# Fitting a minibinder to a mixed helical surface

An exposed helix that interleaves greasy and charged side chains poses an awkward chemical problem. A binder gains by covering the leucine, valine and phenylalanine, but in doing so it may strip water from the polar groups beside them. Here the helix belongs to a PBP domain-containing protein from Gammaproteobacteria, and its partner is a helical minibinder of 93 residues.

Target sequence: MRHLAARVLLSLCLVSVLGWSGHEPASAQEPGAQDIVVIAHPDVTVRHMDRDSLRAIFAMRQRAWPDGQSAQVFVLPNDNSIHATFVKEWLSVYPHQLQLAWDRMVFSGTGQAPHRVRTQQQMLVEVASTAGSIGYIAREYLDERVQVITME

Starting binder: DDDLSEEDEEKMNEIINKLFQNIGYDVQFLFELLKEAQELAKKNGGNKRLQLLIFIIKRQIMSHSDSAEELSKEQGFDLAPSRAELAAMQAAQ

Predicted complex (target, then binder):
């Protein structure tokens, strides 16, 4: 583990140096969305989702999986950088727009906000232990207790 | 929750419509909505829907700009939720 991390850091440095020698702005590193995985409880039978389906689930507009199982949505705090990257890159909305959509449903009594967790570790624990649940984490937090949902 | 007068209920409904129709807009507009909601709440102490509305408006202002708190102090607003506002949000969830 520690030796792998050191080798990864060295490789990233070498790639960065070589890349900037060429001045390739359009092909520069794009951290963020590629480092995030959407995770679900193992009992969720959906393995792939398009962006519109992901958005409907996380906006709490769709409250059930296609098989009728209740969807349990977990999100990180609004000021969390993983949250901001996920919402912008995967859902193509701003965090405050998503929050206002939840607030509208709560204020009108027509829906619920998702469950909030404080940390990515808590996200992993809650998704691993909650039937029908979905969330997101940085890939470095991923372990075998959850499955990954891929975006098509 | 105490009932609002017909006039005050109409004012609250106008604020609600403006807030939810103007997503992600001008932060100064949100401060104007906050002022109107706080004036209604001052007249109608204990109204839980007004407290919830104020909480939502404050949260939207805080998410629009890194300088929102500084701007709020210049305009005389406190963006920290009150105990009544927090209680209203918790009860609504």
């Amino acid at each position: 583990m520690r030796h792998l991390a050191a080798r990864v850091l060295l490789s990233l440095c070498l790639v960065s140096v070589l890349g900037w020698s060429g001045h390739e702005p359009a092909s520069a590193q794009e951290p963020g969305a590629q480092d995030i995985v959407v995770i679900a409880h193992p009992d969720v039978t959906v393995r792939h989702m398009d962006r519109d389906s992901l958005r409907a689930i996380f906006a709490m507009r769709q409250r059930a999986w296609p098989d009728g199982q209740s969807a349990q949505v977990f999100v990180l705090p609004n000021d969390n950088s993983i949250h901001a990257t996920f919402v912008k890159e995967w859902l193509s909305v701003y965090p405050h727009q998503l929050q206002l959509a939840w607030d509208r449903m709560v204020f009108s009594g027509t829906g619920q906000a998702p469950h909030r967790v404080r940390t990515q570790q808590q996200m992993l624990v809650e998704v691993a232990s909650t039937a029908g649940s979905i969330g997101y984490i940085a890939r470095e937090y991923l372990d075998e207790r959850v499955q990954v949902i891929t975006m098509e | 929750d105490d009932d609002l007068s017909e006039e005050d209920e109409e004012k609250m409904n106008e604020i609600i419509n403006k807030l939810f129709q103007n997503i992600g807009y001008d932060v100064q507009f949100l401060f104007e909505l906050l002022k109107e909601a706080q004036e209604l709440a001052k007249k109608n102490g204990g109204n839980k829907r007004l407290q919830l509305l104020i909480f939502i408006i404050k949260r939207q202002i805080m998410s629009h700009s890194d300088s929102a708190e500084e701007l709020s102090k210049e305009q005389g607003f406190d963006l920290a939720p009150s105990r009544a506002e927090l209680a209203a949000m918790q009860a609504a969830q």

All structures and mutation effects below come from a computational model, and none is measured. Each round makes one mutation in the running best, which at first is the starting binder.

## Helix 3 opposite target H96

Round 1. True or false: Q60->E boosts the binder's predicted affinity for the target.

Result: False; predicted affinity drops sharply. Binder Q60, on helix 3, hydrogen-bonds to the backbone of target H96 and rests against target L100. With E60, the model finds no reliable placement for the binder. Glutamate has nearly the same shape but is charged and lacks the amide's hydrogen-bond donor, which suggests that shape alone is not enough here. Q60 stays.

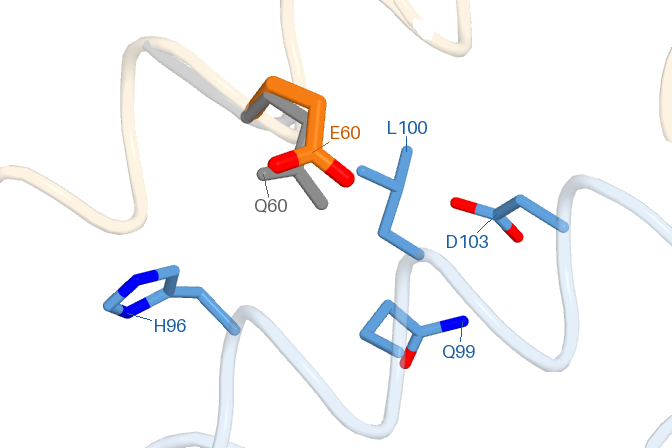
Q60->E laid onto the earlier design's pose, with the old side chain gray, the new one orange, and target H96, Q99, L100 and D103 blue. Dashes in these pictures mark polar contacts in a single prediction; the discussion ignores those that don't recur across predictions.

## Helices 1 and 3 along the target helix

Round 2. If we make M12->L, do we lose predicted affinity?

Result: No, we gain it, and L12 is carried forward. Neither methionine nor leucine at this helix 1 position makes a lasting contact with the target. The binder shifts, and its R49 stops packing against target F107. The contacts do not explain the gain, which may be indirect.

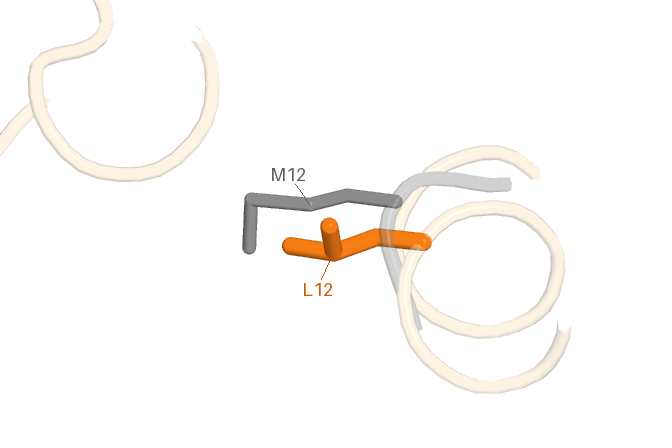
M12->L, with no target residue near enough to draw.

Round 3. Describe the predicted binding consequence of L19->F.

Result: Decline. In the running best, L19 on binder helix 1 lies against target L100. Phenylalanine reaches the same residue, but the binder changes position. The broad, rigid ring may fit only at some cost to the surrounding interface. L19 is retained.

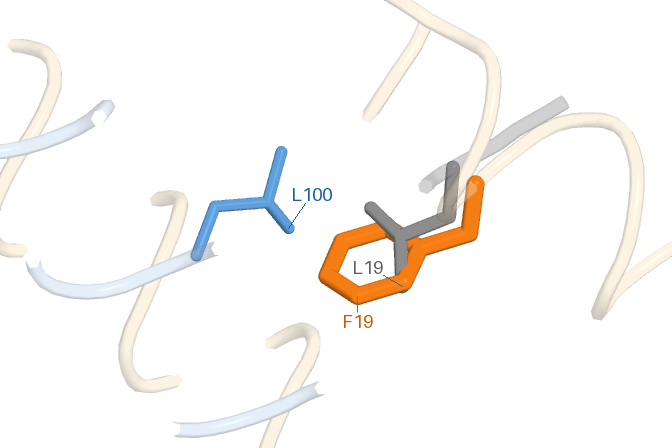
L19->F beside target L100.

Round 4. True or false: Q60->I strengthens modelled binding.

Result: False; modelled binding is far weaker. Glutamine touches target H96 and L100 and bonds to the H96 backbone, whereas the isoleucine variant cannot be placed with confidence. A hydrocarbon might seem a good neighbor for target L100, but its inability to supply that hydrogen bond probably matters more. The mutation is dropped.

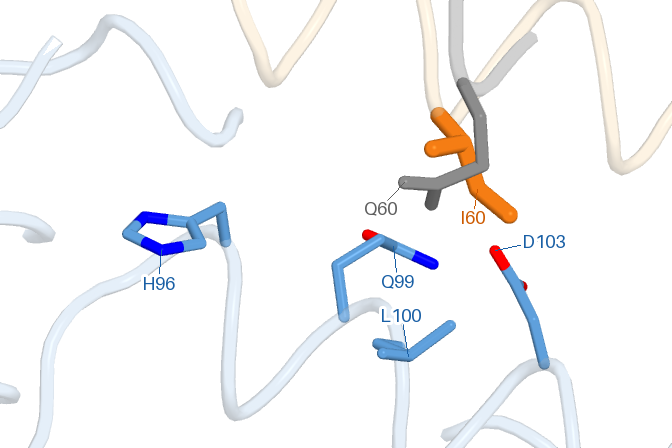
Q60->I with target H96, Q99, L100 and D103.

Round 5. If we make F20->T, does computed affinity suffer?

Result: Yes, it falls steeply. Binder F20 reaches from helix 1 across target L100, D103, R104 and F107. An aromatic ring can cover both hydrophobic side chains and the carbon stems of charged ones. Threonine is presumably too small for this and offers little in exchange, and the variant yields no dependable binding arrangement. F20 stays.

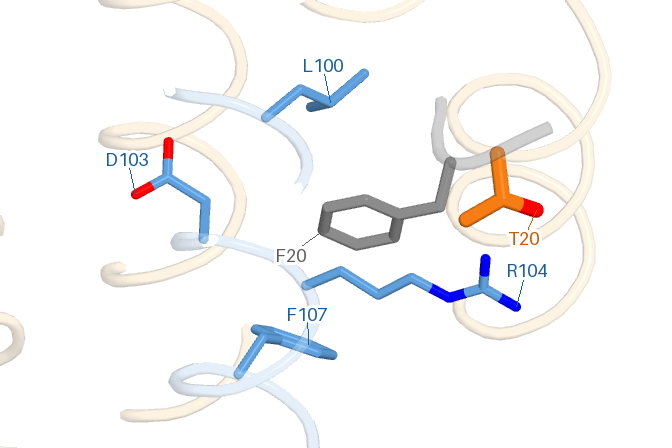
F20->T laid onto the earlier design's pose, with target L100, D103, R104 and F107.

Round 6. What is the expected effect of R59->M on binding?

Result: Decline, and a large one. R59 on binder helix 3 lies along target Q99 and forms a salt bridge with target D103. Methionine keeps a long, flexible chain but has no charge, and the model can no longer settle on a pose. The likely inference is that the target's aspartate needs its positive partner, so R59 is kept.

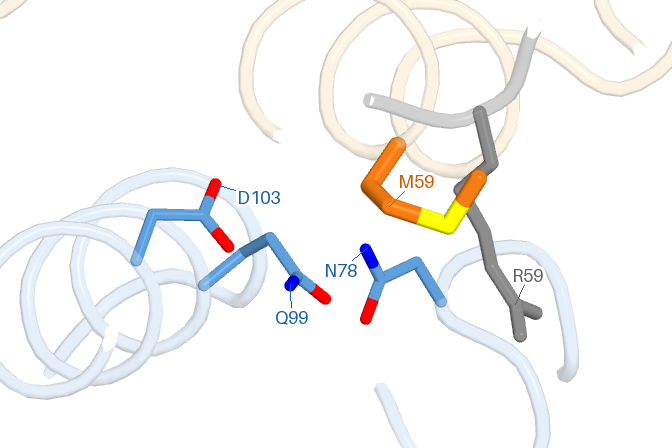
R59->M with target N78, Q99 and D103.

Round 7. True or false: L19->M raises predicted affinity.

Result: False; it goes down a long way. Leucine sits against target L100, while methionine only grazes it. The binder also moves, and its H64 loses contact with target H96. Together with round 3, this suggests that leucine's compact, branched shape matters as well as its hydrophobicity. L19 remains.

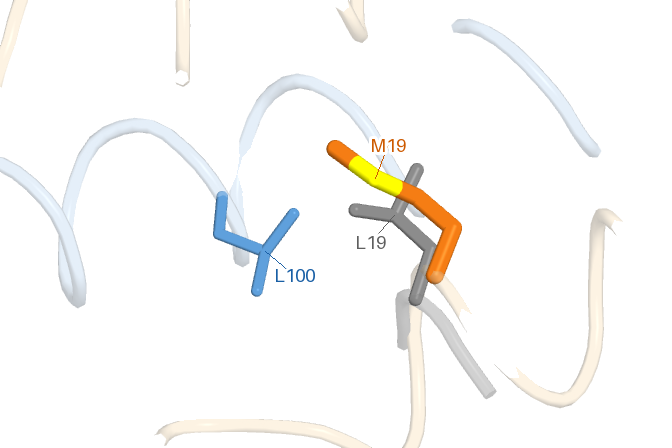
L19->M beside target L100.

## From target F107 back toward H96

Round 8. If we make I16->V, do we give up modelled affinity?

Result: No, it rises, and V16 joins the running best. Both side chains pack against target F107 from binder helix 1. Valine is one carbon smaller and may let the ring settle more comfortably, although the unchanged contact does not establish a reason.

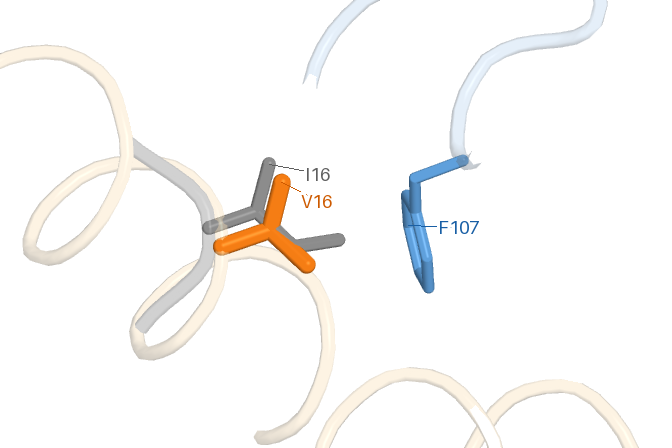
I16->V beside target F107.

Round 9. What verdict describes the predicted binding consequence of A92->G?

Result: Decline. Position 92 lies on helix 5, near the binder's C-terminus, and only brushes target V106 as either alanine or glycine. The contacts offer no explanation, though glycine's flexibility could fray the end of the helix. A92 stays.

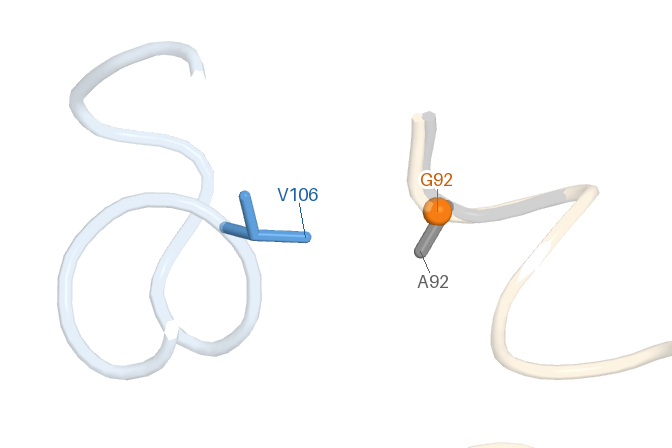
A92->G near target V106, with the old binder laid onto the new pose.

Round 10. True or false: Q60->W improves computed affinity.

Result: False; computed affinity is much lower. Tryptophan still meets target L100 and makes a hydrogen bond to target D103, but the bond to the target H96 backbone is gone. Binder L19 also loses its packing on target L100, as does binder R59 on target Q99. The bulky indole appears to disturb its neighbors, and its new hydrogen bond seems a poor substitute for the old one. Q60 is retained.

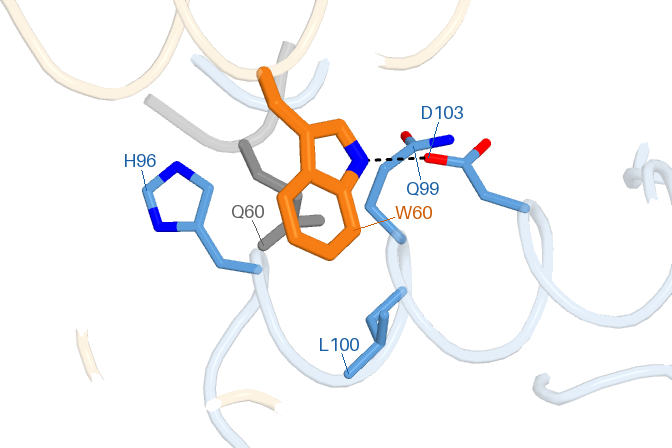
Q60->W with target H96, Q99, L100 and D103.

Round 11. If we make R49->Y, do we lose predicted affinity?

Result: Yes, and by a wide margin. R49 on binder helix 3 now has only glancing contact with target F107, and the same is true of tyrosine. The contacts leave so large a loss unexplained, a reminder that a position at the rim is not necessarily free to vary. R49 stays.

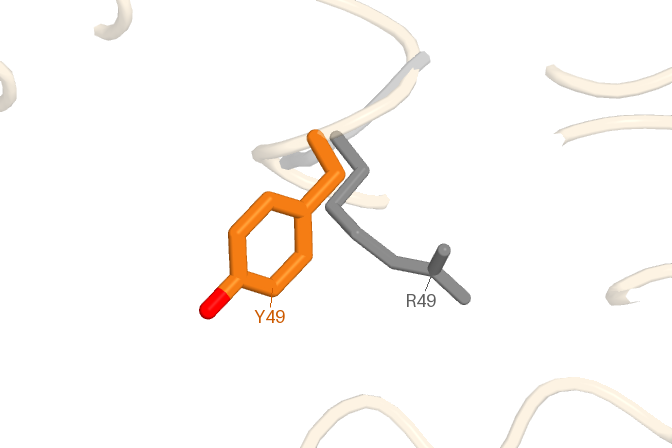
R49->Y, with no target residue near enough to draw.

## The target helix and its neighboring loops

Round 12. Sum up the modelled effect of S63->L on binding.

Result: Improvement. Serine at this helix 3 position scarcely reaches target H96. Leucine nestles against target H96 and Q99 and extends to N78 in a target loop. The larger nonpolar side chain plausibly fills space that serine leaves open, since even polar residues offer surfaces to pack against. Binder R59 now lies near the like-charged target R116, but any repulsion is apparently outweighed. L63 is carried forward.

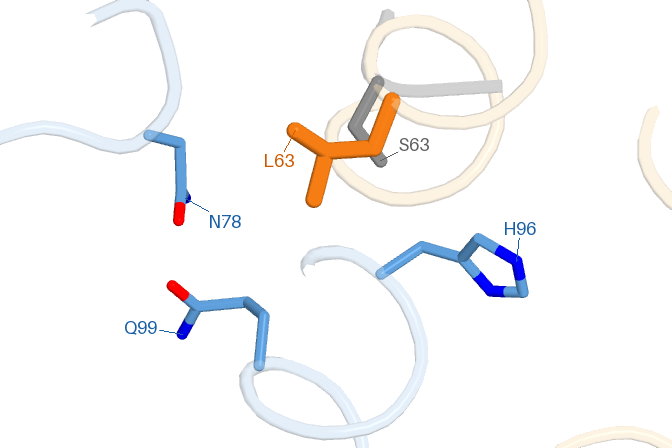
S63->L with target N78, H96 and Q99.

Round 13. True or false: L53->V increases expected affinity.

Result: False; expected affinity stays about level. In the running best, L53 on binder helix 3 merely skims target F107, while valine packs against it. The added contact brings no clear benefit, perhaps because valine is less at home in a helix. The running best keeps L53.

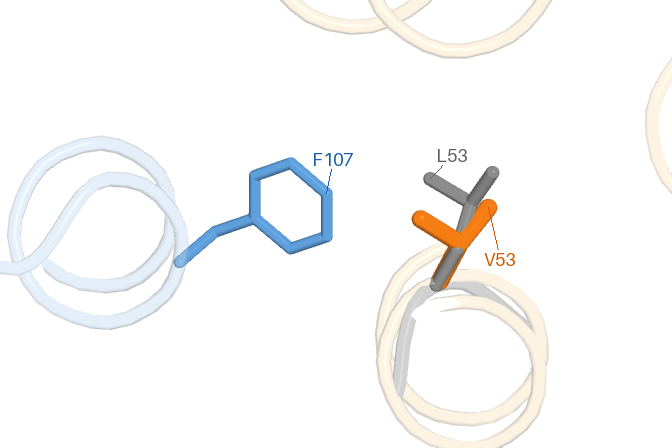
L53->V beside target F107.

Round 14. If we make Q60->F, does predicted binding weaken?

Result: Yes, severely. Phenylalanine lies against target H96 and L100, but it cannot reproduce glutamine's hydrogen bond to the H96 backbone. Charged, branched and aromatic replacements all fare badly here, and loss of that bond is the simplest shared explanation. Q60 stays.

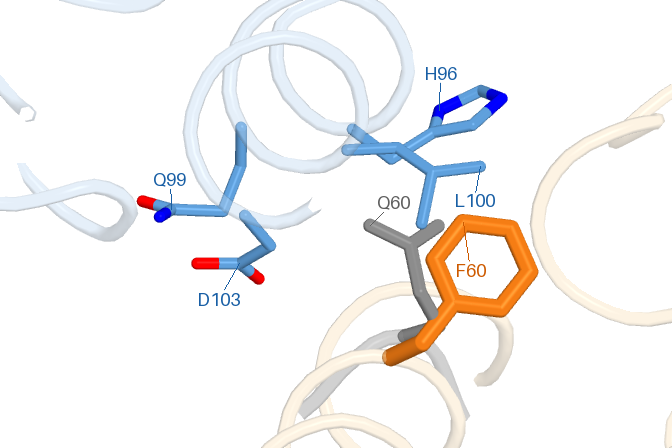
Q60->F with target H96, Q99, L100 and D103.

Round 15. Give a verdict on the computed binding consequence of F20->D.

Result: Decline. Aspartate gives up the ring's contacts with target L100, D103 and F107, but it stays against target R104 and forms a salt bridge with it. Elsewhere, binder L12 now meets target F107 and binder V16 meets target R104. These gains may explain why the loss is milder than with threonine, although the two mutations are made in different backgrounds. Neither small side chain seems able to replace the ring's broad coverage, and F20 is kept.

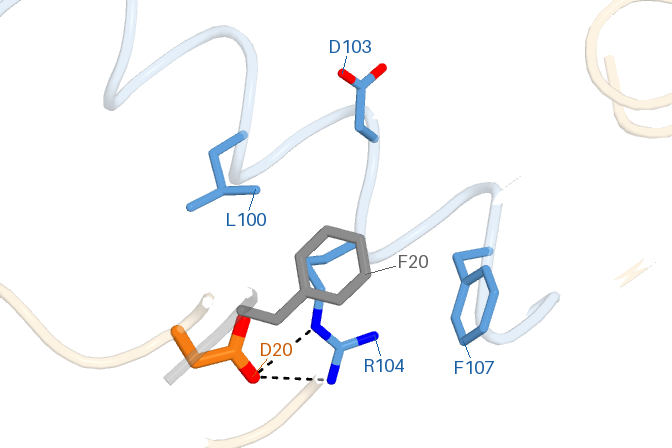
F20->D with target L100, D103, R104 and F107.

## The whole interface

The best design overall comes from round 12 and carries M12->L, I16->V and S63->L. It is predicted to bind far better than the starting binder, and its interface is modelled with confidence.

Final binder: DDDLSEEDEEKLNEIVNKLFQNIGYDVQFLFELLKEAQELAKKNGGNKRLQLLIFIIKRQIMLHSDSAEELSKEQGFDLAPSRAELAAMQAAQ

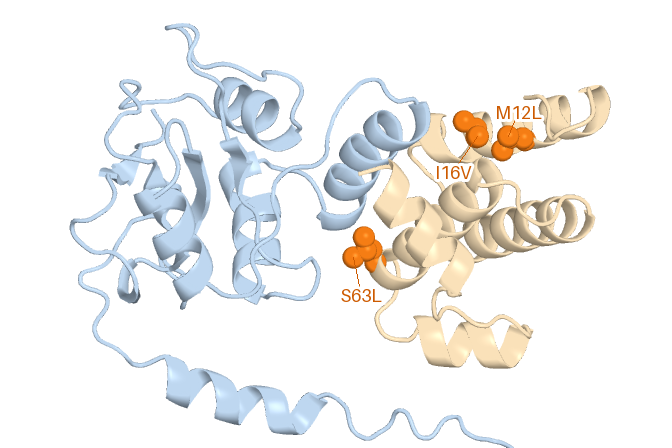
The whole final complex, with the target pale blue, the binder pale orange, and side chains that differ from the start as orange spheres.

For this target, the predictions favor a hydrophobic face with precisely placed polar anchors. Those anchors are binder Q60, whose neutral amide bonds to the backbone of target H96, and binder R59, whose positive charge pairs with target D103.

Around them, the predictions favor an aromatic ring at binder position 20 spanning target L100 to F107, leucine at 19 against target L100, and a small branched side chain at 16 against target F107. Leucine at binder position 63 extends the packing to target N78, H96 and Q99, and leucine at 12 is preferred despite having no steady contact. Binder L52 and I56 also cover target F107, and binder H64 meets target H96, but no mutation tests these positions.

The predictions argue against trading either polar anchor for hydrophobic bulk, putting an acid at binder position 60, shrinking F20 or reshaping L19. They also disfavor tyrosine at binder position 49 and glycine at 92, even though both lie at the fringe of the interface.